The target was a DUF2513 domain-containing protein from Lactobacillaceae: MKLNPDCIRDILLAVEDTSSYGKIISSFELYKSKSLSNYSENEILYHVRQLAWSKMLEQTDFYLDNSFSILDLSPQGHEFLNNIRSDDNWNKTKEFSGKLGSFAISTLQSVASSVMSISIQKYLGL

The starting binder was a 124-residue nanobody (VHH): EVQLVESGGGVVQPGGSLRLSCAASGFTFSNFKLYWYRQAAGIERELIASIHISGHQYYVDSVKGRFTISRDNSENTMYLQMNSLRAEDTGLYYCTAERRMRVGDPSIPRDLYWGQGTLVTVSS

A model of the two together, with the target as the first chain:
Amino acid sequence: MKLNPDCIRDILLAVEDTSSYGKIISSFELYKSKSLSNYSENEILYHVRQLAWSKMLEQTDFYLDNSFSILDLSPQGHEFLNNIRSDDNWNKTKEFSGKLGSFAISTLQSVASSVMSISIQKYLGL
Amino acid sequence: EVQLVESGGGVVQPGGSLRLSCAASGFTFSNFKLYWYRQAAGIERELIASIHISGHQYYVDSVKGRFTISRDNSENTMYLQMNSLRAEDTGLYYCTAERRMRVGDPSIPRDLYWGQGTLVTVSS
Repeated sequence: MKLNPDCIRDILLAVEDTSSYGKIISSFELYKSKSLSNYSENEILYHVRQLAWSKMLEQTDFYLDNSFSILDLSPQGHEFLNNIRSDDNWNKTKEFSGKLGSFAISTLQSVASSVMSISIQKYLGL
Repeated sequence: EVQLVESGGGVVQPGGSLRLSCAASGFTFSNFKLYWYRQAAGIERELIASIHISGHQYYVDSVKGRFTISRDNSENTMYLQMNSLRAEDTGLYYCTAERRMRVGDPSIPRDLYWGQGTLVTVSS
């Protein structure tokens, strides 16, 4: 399946919004999320696997029936989400990642960090 | 030795109730997703209910509202409370345990265990 960068950001936002201390988030809860309603269960599962393997999600478990559970965003997941939360930064991140020919999470992460660094420098007049 | 043993099957009239148990030995349920399957004569096994490590319960439409799955991890036991039983509920009931596959833990094997089954007969 082709990586969908908007699905990646929307999953991170849904995990942040659903998370509570010490409570496991089930695949059932994510599939019911209104913010993910435009994605199929297979697309959500695919991108959850990609995020988990990229260490953006904390304590992620998978089962044979394609159900899963997530404890929380990882520290890296929080940092990545913060760099892409702004639509302006996100659109720039997608534009430059597309020019590089990759929407791999490692590419999105690197480009997002650079976009955020430039945004901070402009804000501070540096 | 790893075993799952179902019990509580029997003959019951339509509208009656049964409670099935599934007891584990040789491992603990705490890291497992648990399932009940049913096999009627001449039909493939079908999933009827499951219970996640988180406690989230799933039921197929044909048993929803009539059956309740539960787990007691401290007793290594899973239950299926079956109410308002119908003739079509007749079959061999299996419990299954599936070990979670945690991302980033290379030493966790995928384990899938099955019980021998307990017979439920619903007849007048």

The site centered on a target strand running from Thr60 to Tyr63 and the loop at Leu64 and Asp65, flanked by the helical residues Phe28, Ala52 and Trp53. The binder's CDR3 paired its backbone with that strand, CDR2 lay against Tyr63 and Phe28, and Lys33 in CDR1 reached Tyr63, Asp65 and Ser67.

Every structure and outcome here is a computed prediction, with no experiment to confirm it. Residues are numbered sequentially along each chain, not by an antibody scheme. Each trial was made on the best design so far, called the working design, and compared with it.

## Trial 1: position 56

Binder histidine 56, which rested against target Phe28 from CDR2, was changed to tyrosine. Predicted binding dropped, and the change was not kept. The variant could not be placed reliably on the target. The longer ring may have fitted poorly beside Phe28.

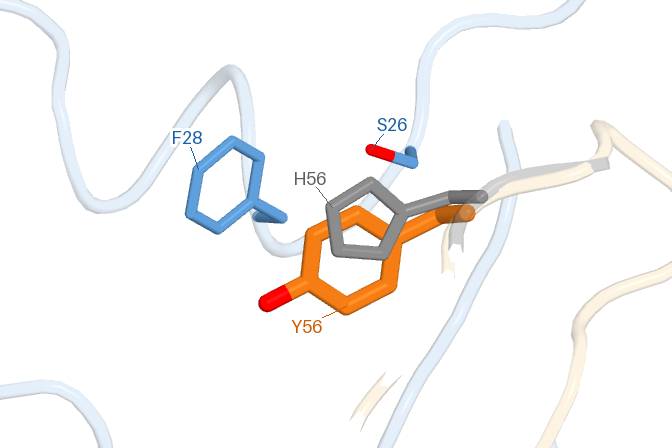
Binder histidine 56 to tyrosine, with the old side chain in gray, the new one in orange, and target Ser26 and Phe28 in blue. Dashes in these pictures mark polar contacts in a single prediction; only those that persist from model to model count as bonds in the text.

## Trial 2: position 101

In CDR3, methionine 101 was changed to tyrosine. The methionine shared a backbone-to-backbone hydrogen bond with target Phe62. The variant was predicted to roughly preserve affinity, and the working design stayed as it was.

Tyr101 kept the hydrogen bond and added packing against Phe62. Binder His52 and Ile53 also met target Phe28 and Ile24, respectively. However, binder Lys33 lost its hydrogen bond to target Ser67, and binder Val103 its packing against target Thr60, so gains and losses may have cancelled.

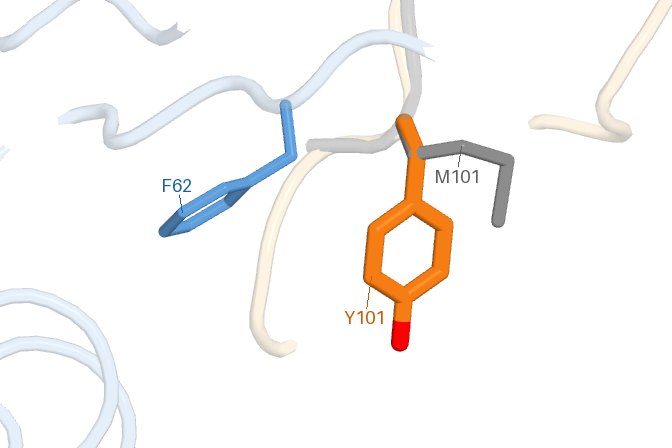
Binder methionine 101 to tyrosine, beside target Phe62.

## Trial 3: position 98

Glutamate 98 in CDR3 was changed to tyrosine. It had touched target Tyr63 and Leu64 and hydrogen-bonded to the Leu64 backbone. The change was predicted to make a poorer binder and was set aside. No dependable pose emerged. A carboxylate accepts backbone hydrogen bonds well, and a bulky phenol probably could not reproduce that geometry.

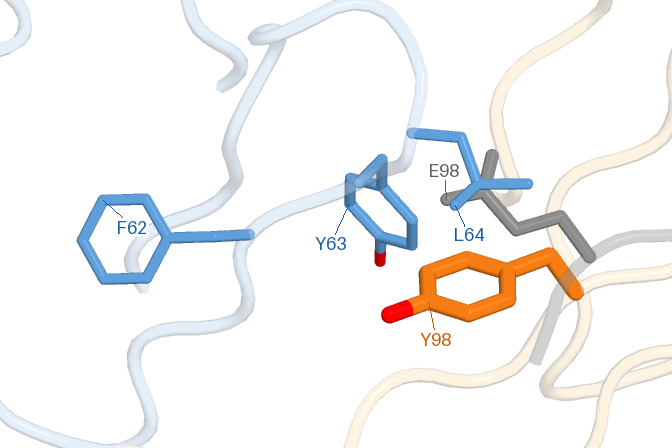
Binder glutamate 98 to tyrosine, with target Phe62, Tyr63 and Leu64.

## Trial 4: position 100

Arginine 100 in CDR3 was changed to tryptophan. The arginine lay against target Asp61 and Tyr63, forming a salt bridge with the aspartate. Modelled binding fell sharply, and the change was dropped. The new contacts were uncertain. The rigid indole may have crowded the target strand, an effect this trial could not separate from the loss of charge.

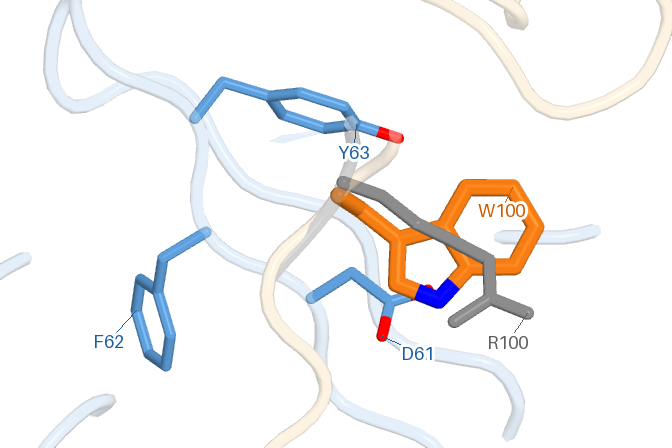
Binder arginine 100 to tryptophan, with target Asp61, Phe62 and Tyr63.

## Trial 5: positions 100 and 103

Two CDR3 changes came together, arginine 100 to tyrosine and valine 103 to tyrosine. Arg100 touched target Asp61 and Tyr63. Val103 sat among target Ala52, Trp53, Thr60 and Phe62, with a backbone hydrogen bond to Thr60.

The pair was predicted to lower affinity greatly and was not kept. The complex was too uncertain to read. Either ring could have been too bulky, and neither could be blamed alone.

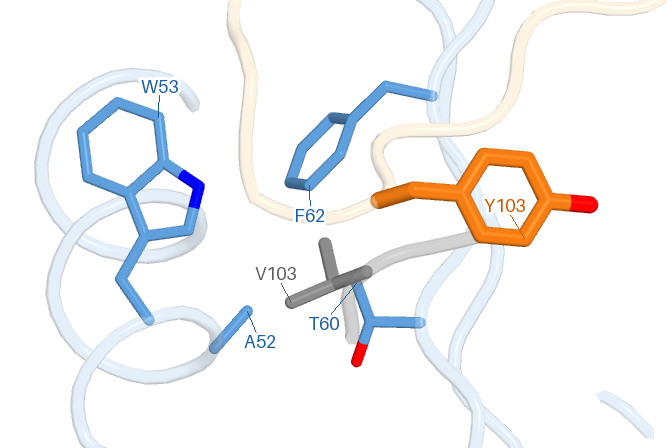
Binder valine 103 to tyrosine, laid onto the earlier design's pose, with target Ala52, Trp53, Thr60 and Phe62.

## Trial 6: position 102

Arginine 102 in CDR3, which touched target Gln59 and formed a salt bridge with Asp61, was changed to glutamine. The prediction was a far poorer binder, so the arginine stayed. The variant had no trustworthy placement. Glutamine is polar but shorter and neutral, which suggested that reach, charge or both mattered here.

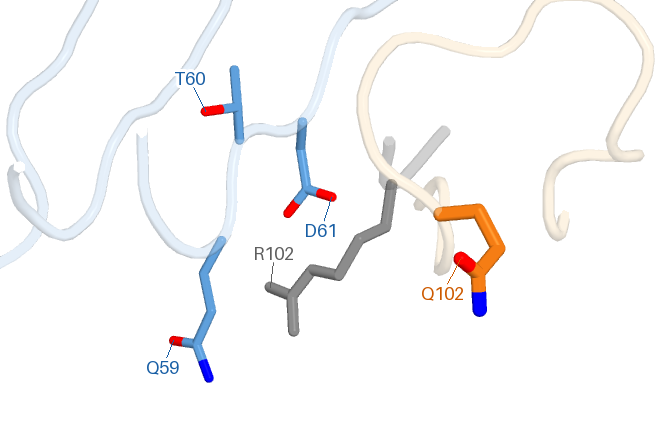
Binder arginine 102 to glutamine, with target Gln59, Thr60 and Asp61.

## Trial 7: position 101

Binder methionine 101, bonded through its backbone to target Phe62, was changed to leucine. Computed binding dropped, and methionine was retained. The pose was uncertain, and the earlier contacts did not explain the loss, since leucine offers the same backbone. Its forked aliphatic shape may have suited the loop less than methionine or tyrosine did.

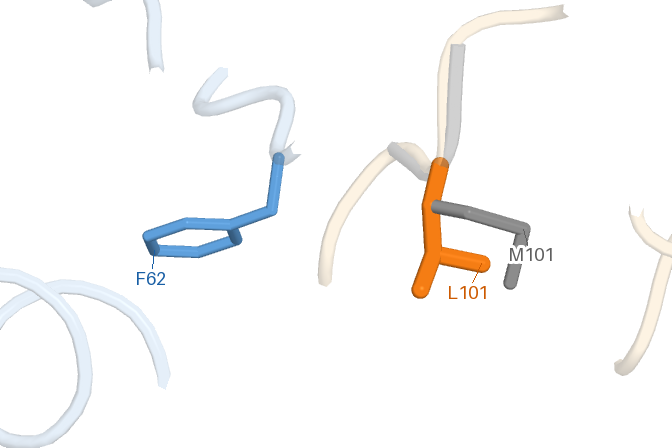
Binder methionine 101 to leucine, beside target Phe62.

## Trial 8: position 102

Binder arginine 102 was changed to lysine, keeping a positive charge at the position that met target Gln59 and Asp61. Predicted affinity was much lower, and the change was discarded. No reliable complex was obtained. Charge alone was apparently insufficient, perhaps because arginine's flat guanidinium reaches farther and can engage both oxygens of a carboxylate.

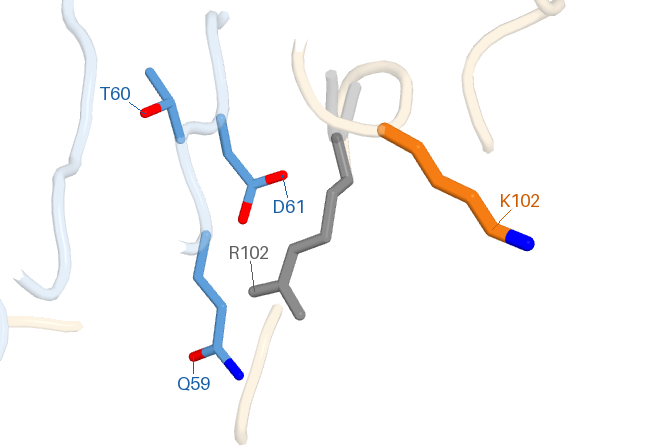
Binder arginine 102 to lysine, with target Gln59, Thr60 and Asp61.

## Trial 9: position 103

Binder valine 103, nestled among target Ala52, Trp53, Thr60 and Phe62, was changed to tryptophan. This was predicted to leave a far poorer binder, and valine stayed. The new contacts could not be assigned. The largely hydrophobic space between helix and strand probably had room only for a small side chain, consistent with trial 5.

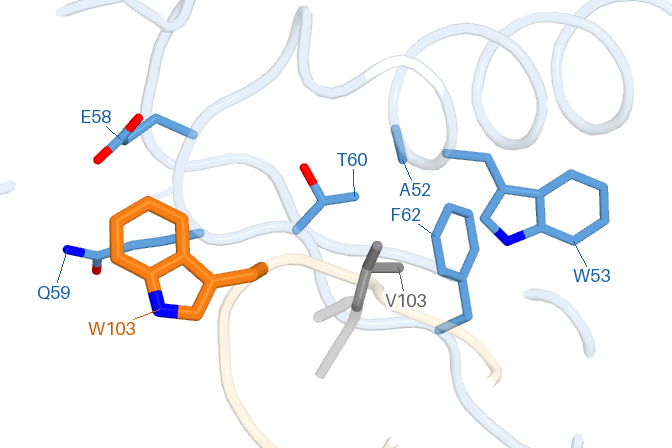
Binder valine 103 to tryptophan, with target residues including Ala52, Trp53, Thr60 and Phe62.

## Trial 10: position 102

Binder arginine 102, the partner of target Gln59 and Asp61, was changed to tyrosine. Predicted binding fell steeply, and the working design stood. The binder's placement was doubtful. A flat ring with a hydroxyl seemingly could not replace a charged group facing the aspartate.

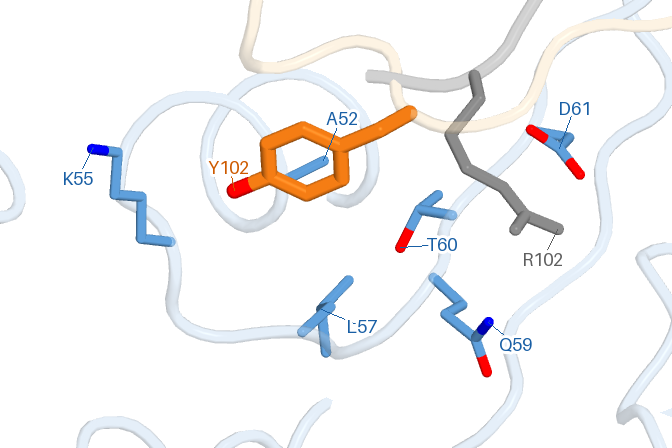
Binder arginine 102 to tyrosine, with target residues including Lys55, Gln59 and Asp61.

## Trial 11: position 102

Binder arginine 102 was changed to histidine, again at the contact with target Gln59 and Asp61. The variant was computed to lower affinity greatly and was not adopted. Its pose was unresolved. Histidine is short and mostly uncharged at neutral pH, so it probably could not sustain the salt bridge.

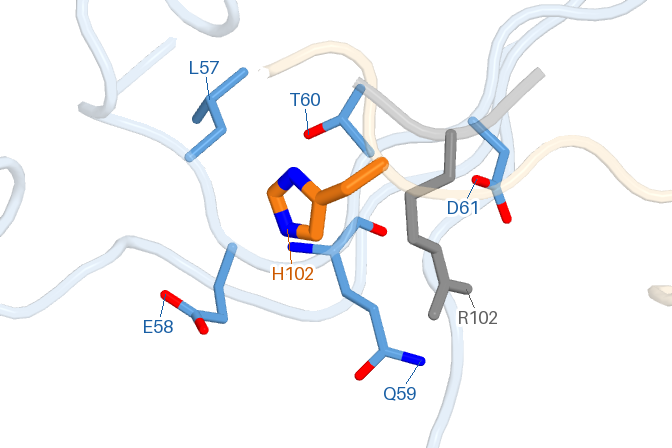
Binder arginine 102 to histidine, with target Leu57 through Asp61.

## Trial 12: position 108

Isoleucine 108, a CDR3 residue with no consistent contact to the target, was changed to tyrosine. This was predicted to make a better binder, and it became the working design.

Tyr108 made no lasting contact either, but in CDR2, His52 gained packing against target Phe28 and Ile53 against target Ile24. The benefit was probably indirect, perhaps through the shape of CDR3. Those same contacts had appeared in trial 2 without a net gain, though there they came with losses.

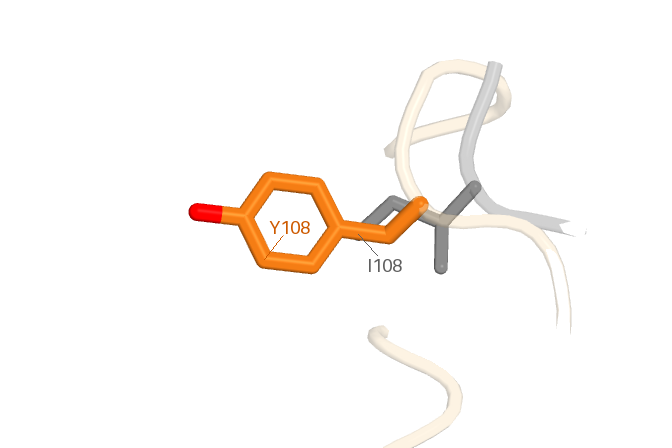
Binder isoleucine 108 to tyrosine, with no target residue near enough to draw.

## Trial 13: position 110

Arginine 110 in CDR3, which leaned on target Leu64, was changed to lysine. Modelled binding rose, and Lys110 was carried forward with Tyr108. The lysine touched the same leucine, so the contacts did not explain the gain. Its slimmer chain may have sat more easily against that nonpolar residue.

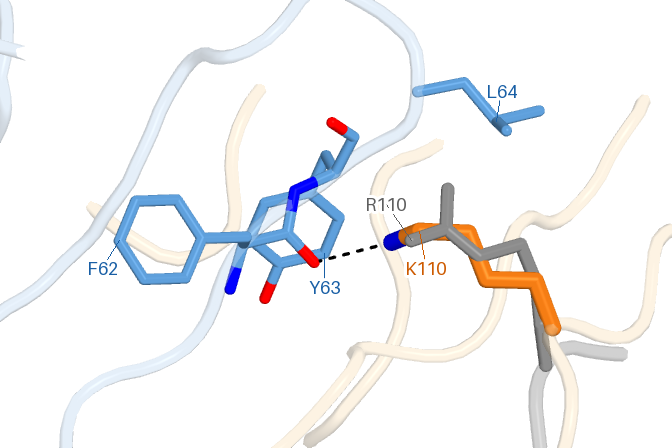
Binder arginine 110 to lysine, with target Phe62, Tyr63 and Leu64.

## Trial 14: positions 56 and 98

Binder histidine 56 and glutamate 98 were both changed to tryptophan. The histidine had touched target Phe28, and the glutamate target Tyr63 and Leu64. Predicted affinity was far lower, and neither change was kept. No credible pose was found. Tyrosine had fared poorly at each position, so both may disfavor large rings, although their shares of this loss were unknown.

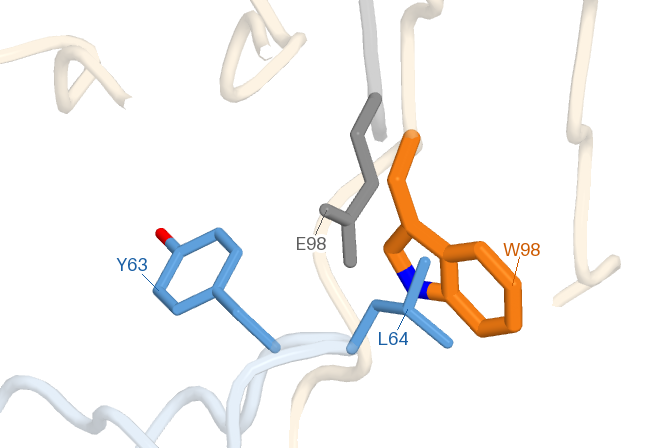
Binder glutamate 98 to tryptophan, with target Tyr63 and Leu64.

## Trial 15: positions 56 and 101

Binder histidine 56 to tyrosine was combined with methionine 101 to tyrosine. His56 touched target Phe28, while Met101 by now lay against target Phe62 as well as bonding to its backbone. The pair was predicted to give a far poorer binder and was dropped.

The resulting contacts were unclear. Trials 1 and 2 made Tyr56 the likelier liability, but the working design had since changed, and this larger loss may have reflected the combination.

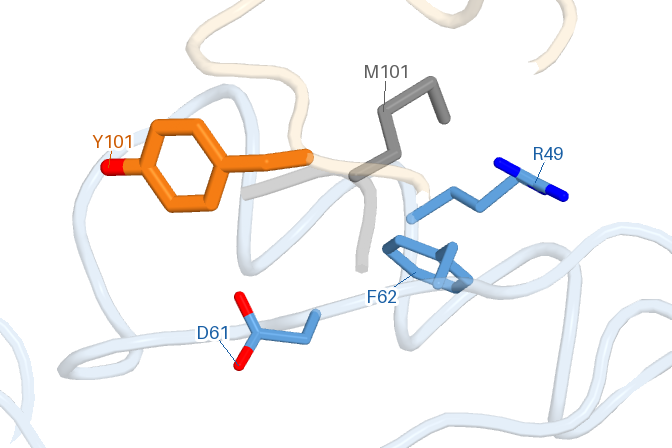
Binder methionine 101 to tyrosine, laid onto the earlier design's pose, with target Arg49, Asp61 and Phe62.

## Trial 16: position 53

Isoleucine 53 in CDR2, in contact with target Ile24 and Tyr63, was changed to methionine. Computed binding dropped heavily, and the change was set aside. The variant did not settle into a reliable pose. A longer, more flexible chain may have fitted badly where a compact one had met the Tyr63 ring.

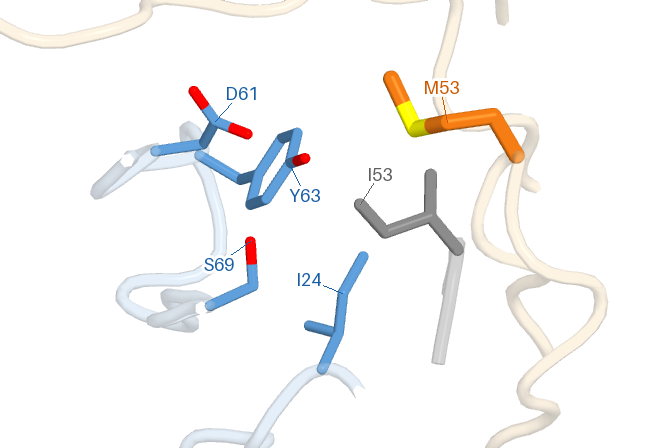
Binder isoleucine 53 to methionine, with target Ile24, Asp61, Tyr63 and Ser69.

## Trial 17: position 102

Binder arginine 102, still against target Gln59 and Asp61, was changed to leucine. The variant was predicted to lose much of its affinity, so arginine remained. Its contacts could not be determined. Leucine offers nothing polar to either partner, and the result fitted a need for arginine's particular charge and geometry.

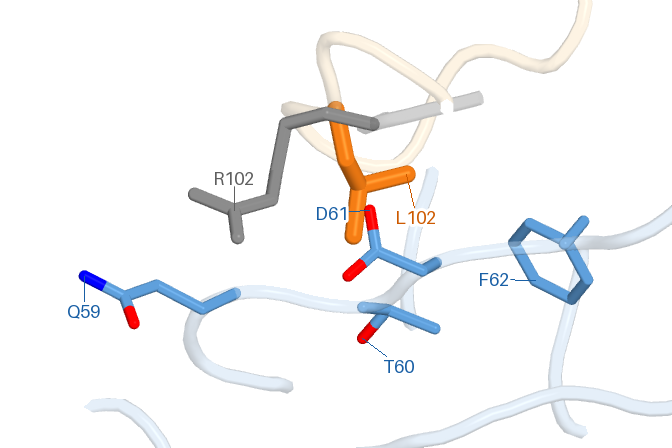
Binder arginine 102 to leucine, with target Gln59 through Phe62.

## Trial 18: positions 53 and 100

Binder isoleucine 53 to proline was combined with arginine 100 to glycine. Ile53 had touched target Ile24 and Tyr63, while Arg100 lay on Tyr63 and formed a salt bridge with target Asp61. The pair was predicted to make a better binder, and both changes were kept.

Pro53 retained contact with Tyr63 but not Ile24, and Gly100 only grazed target Asp61, Phe62 and Tyr63. The backbone of binder Asn31 gained a hydrogen bond to Tyr63. Binder Met101 lost its packing against Phe62, and binder Val103 against target Thr60.

The salt bridge from position 100 was thus dispensable in this setting. Smaller residues may have let Tyr63 settle toward CDR1, and proline may have stiffened CDR2, but neither change was tried alone.

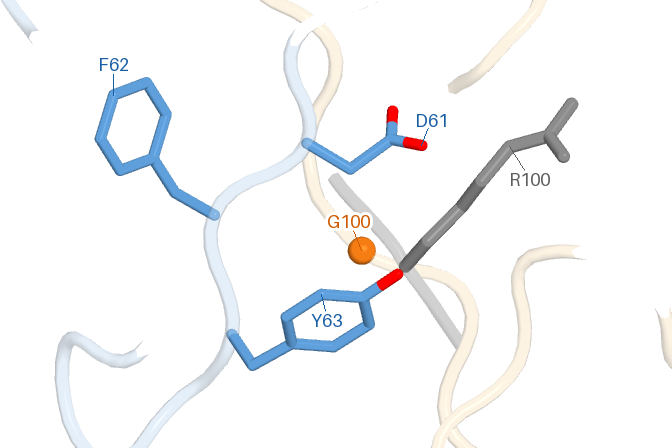
Binder arginine 100 to glycine, with target Asp61, Phe62 and Tyr63.

## The final design

The best design carried Pro53, Gly100, Tyr108 and Lys110. It was predicted to bind far better than the start, with moderate confidence in the modelled interface.

Its sequence was: EVQLVESGGGVVQPGGSLRLSCAASGFTFSNFKLYWYRQAAGIERELIASIHPSGHQYYVDSVKGRFTISRDNSENTMYLQMNSLRAEDTGLYYCTAERGMRVGDPSYPKDLYWGQGTLVTVSS

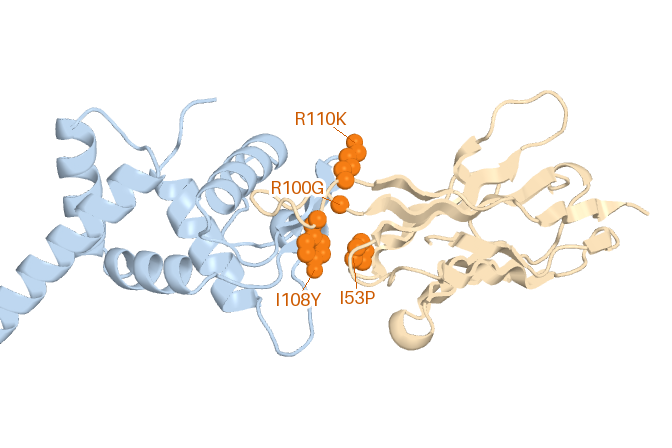
The whole final complex, with the target in pale blue, the binder in pale orange, and side chains that differ from the start as orange spheres.

## What this target wants from a binder

The predictions favored a CDR3 lying along the target strand, with the backbone of binder position 101 bonded to target Phe62. Methionine or tyrosine served there in the starting design, whereas leucine did less well. The clearest preference was for binder Arg102 against target Gln59 and Asp61, where even lysine fared far worse. Beside it, the small hydrophobic Val103 suited the space bounded by target Ala52, Trp53 and Phe62.

Target Tyr63 was the other hub, surrounded by binder Asn31, Lys33, His52, Pro53 and Glu98. Lys33 also paired with target Asp65, Glu98 bonded to the backbone of target Leu64, and binder His52 and His56 covered target Phe28. The predictions favored compact Pro53 and Gly100 as a pair, lysine at 110 against Leu64, and tyrosine at 108 outside the direct contacts.

They argued against replacing Arg102, placing methionine at 53, or putting large aromatic rings at binder positions 56, 98, 100 and 103.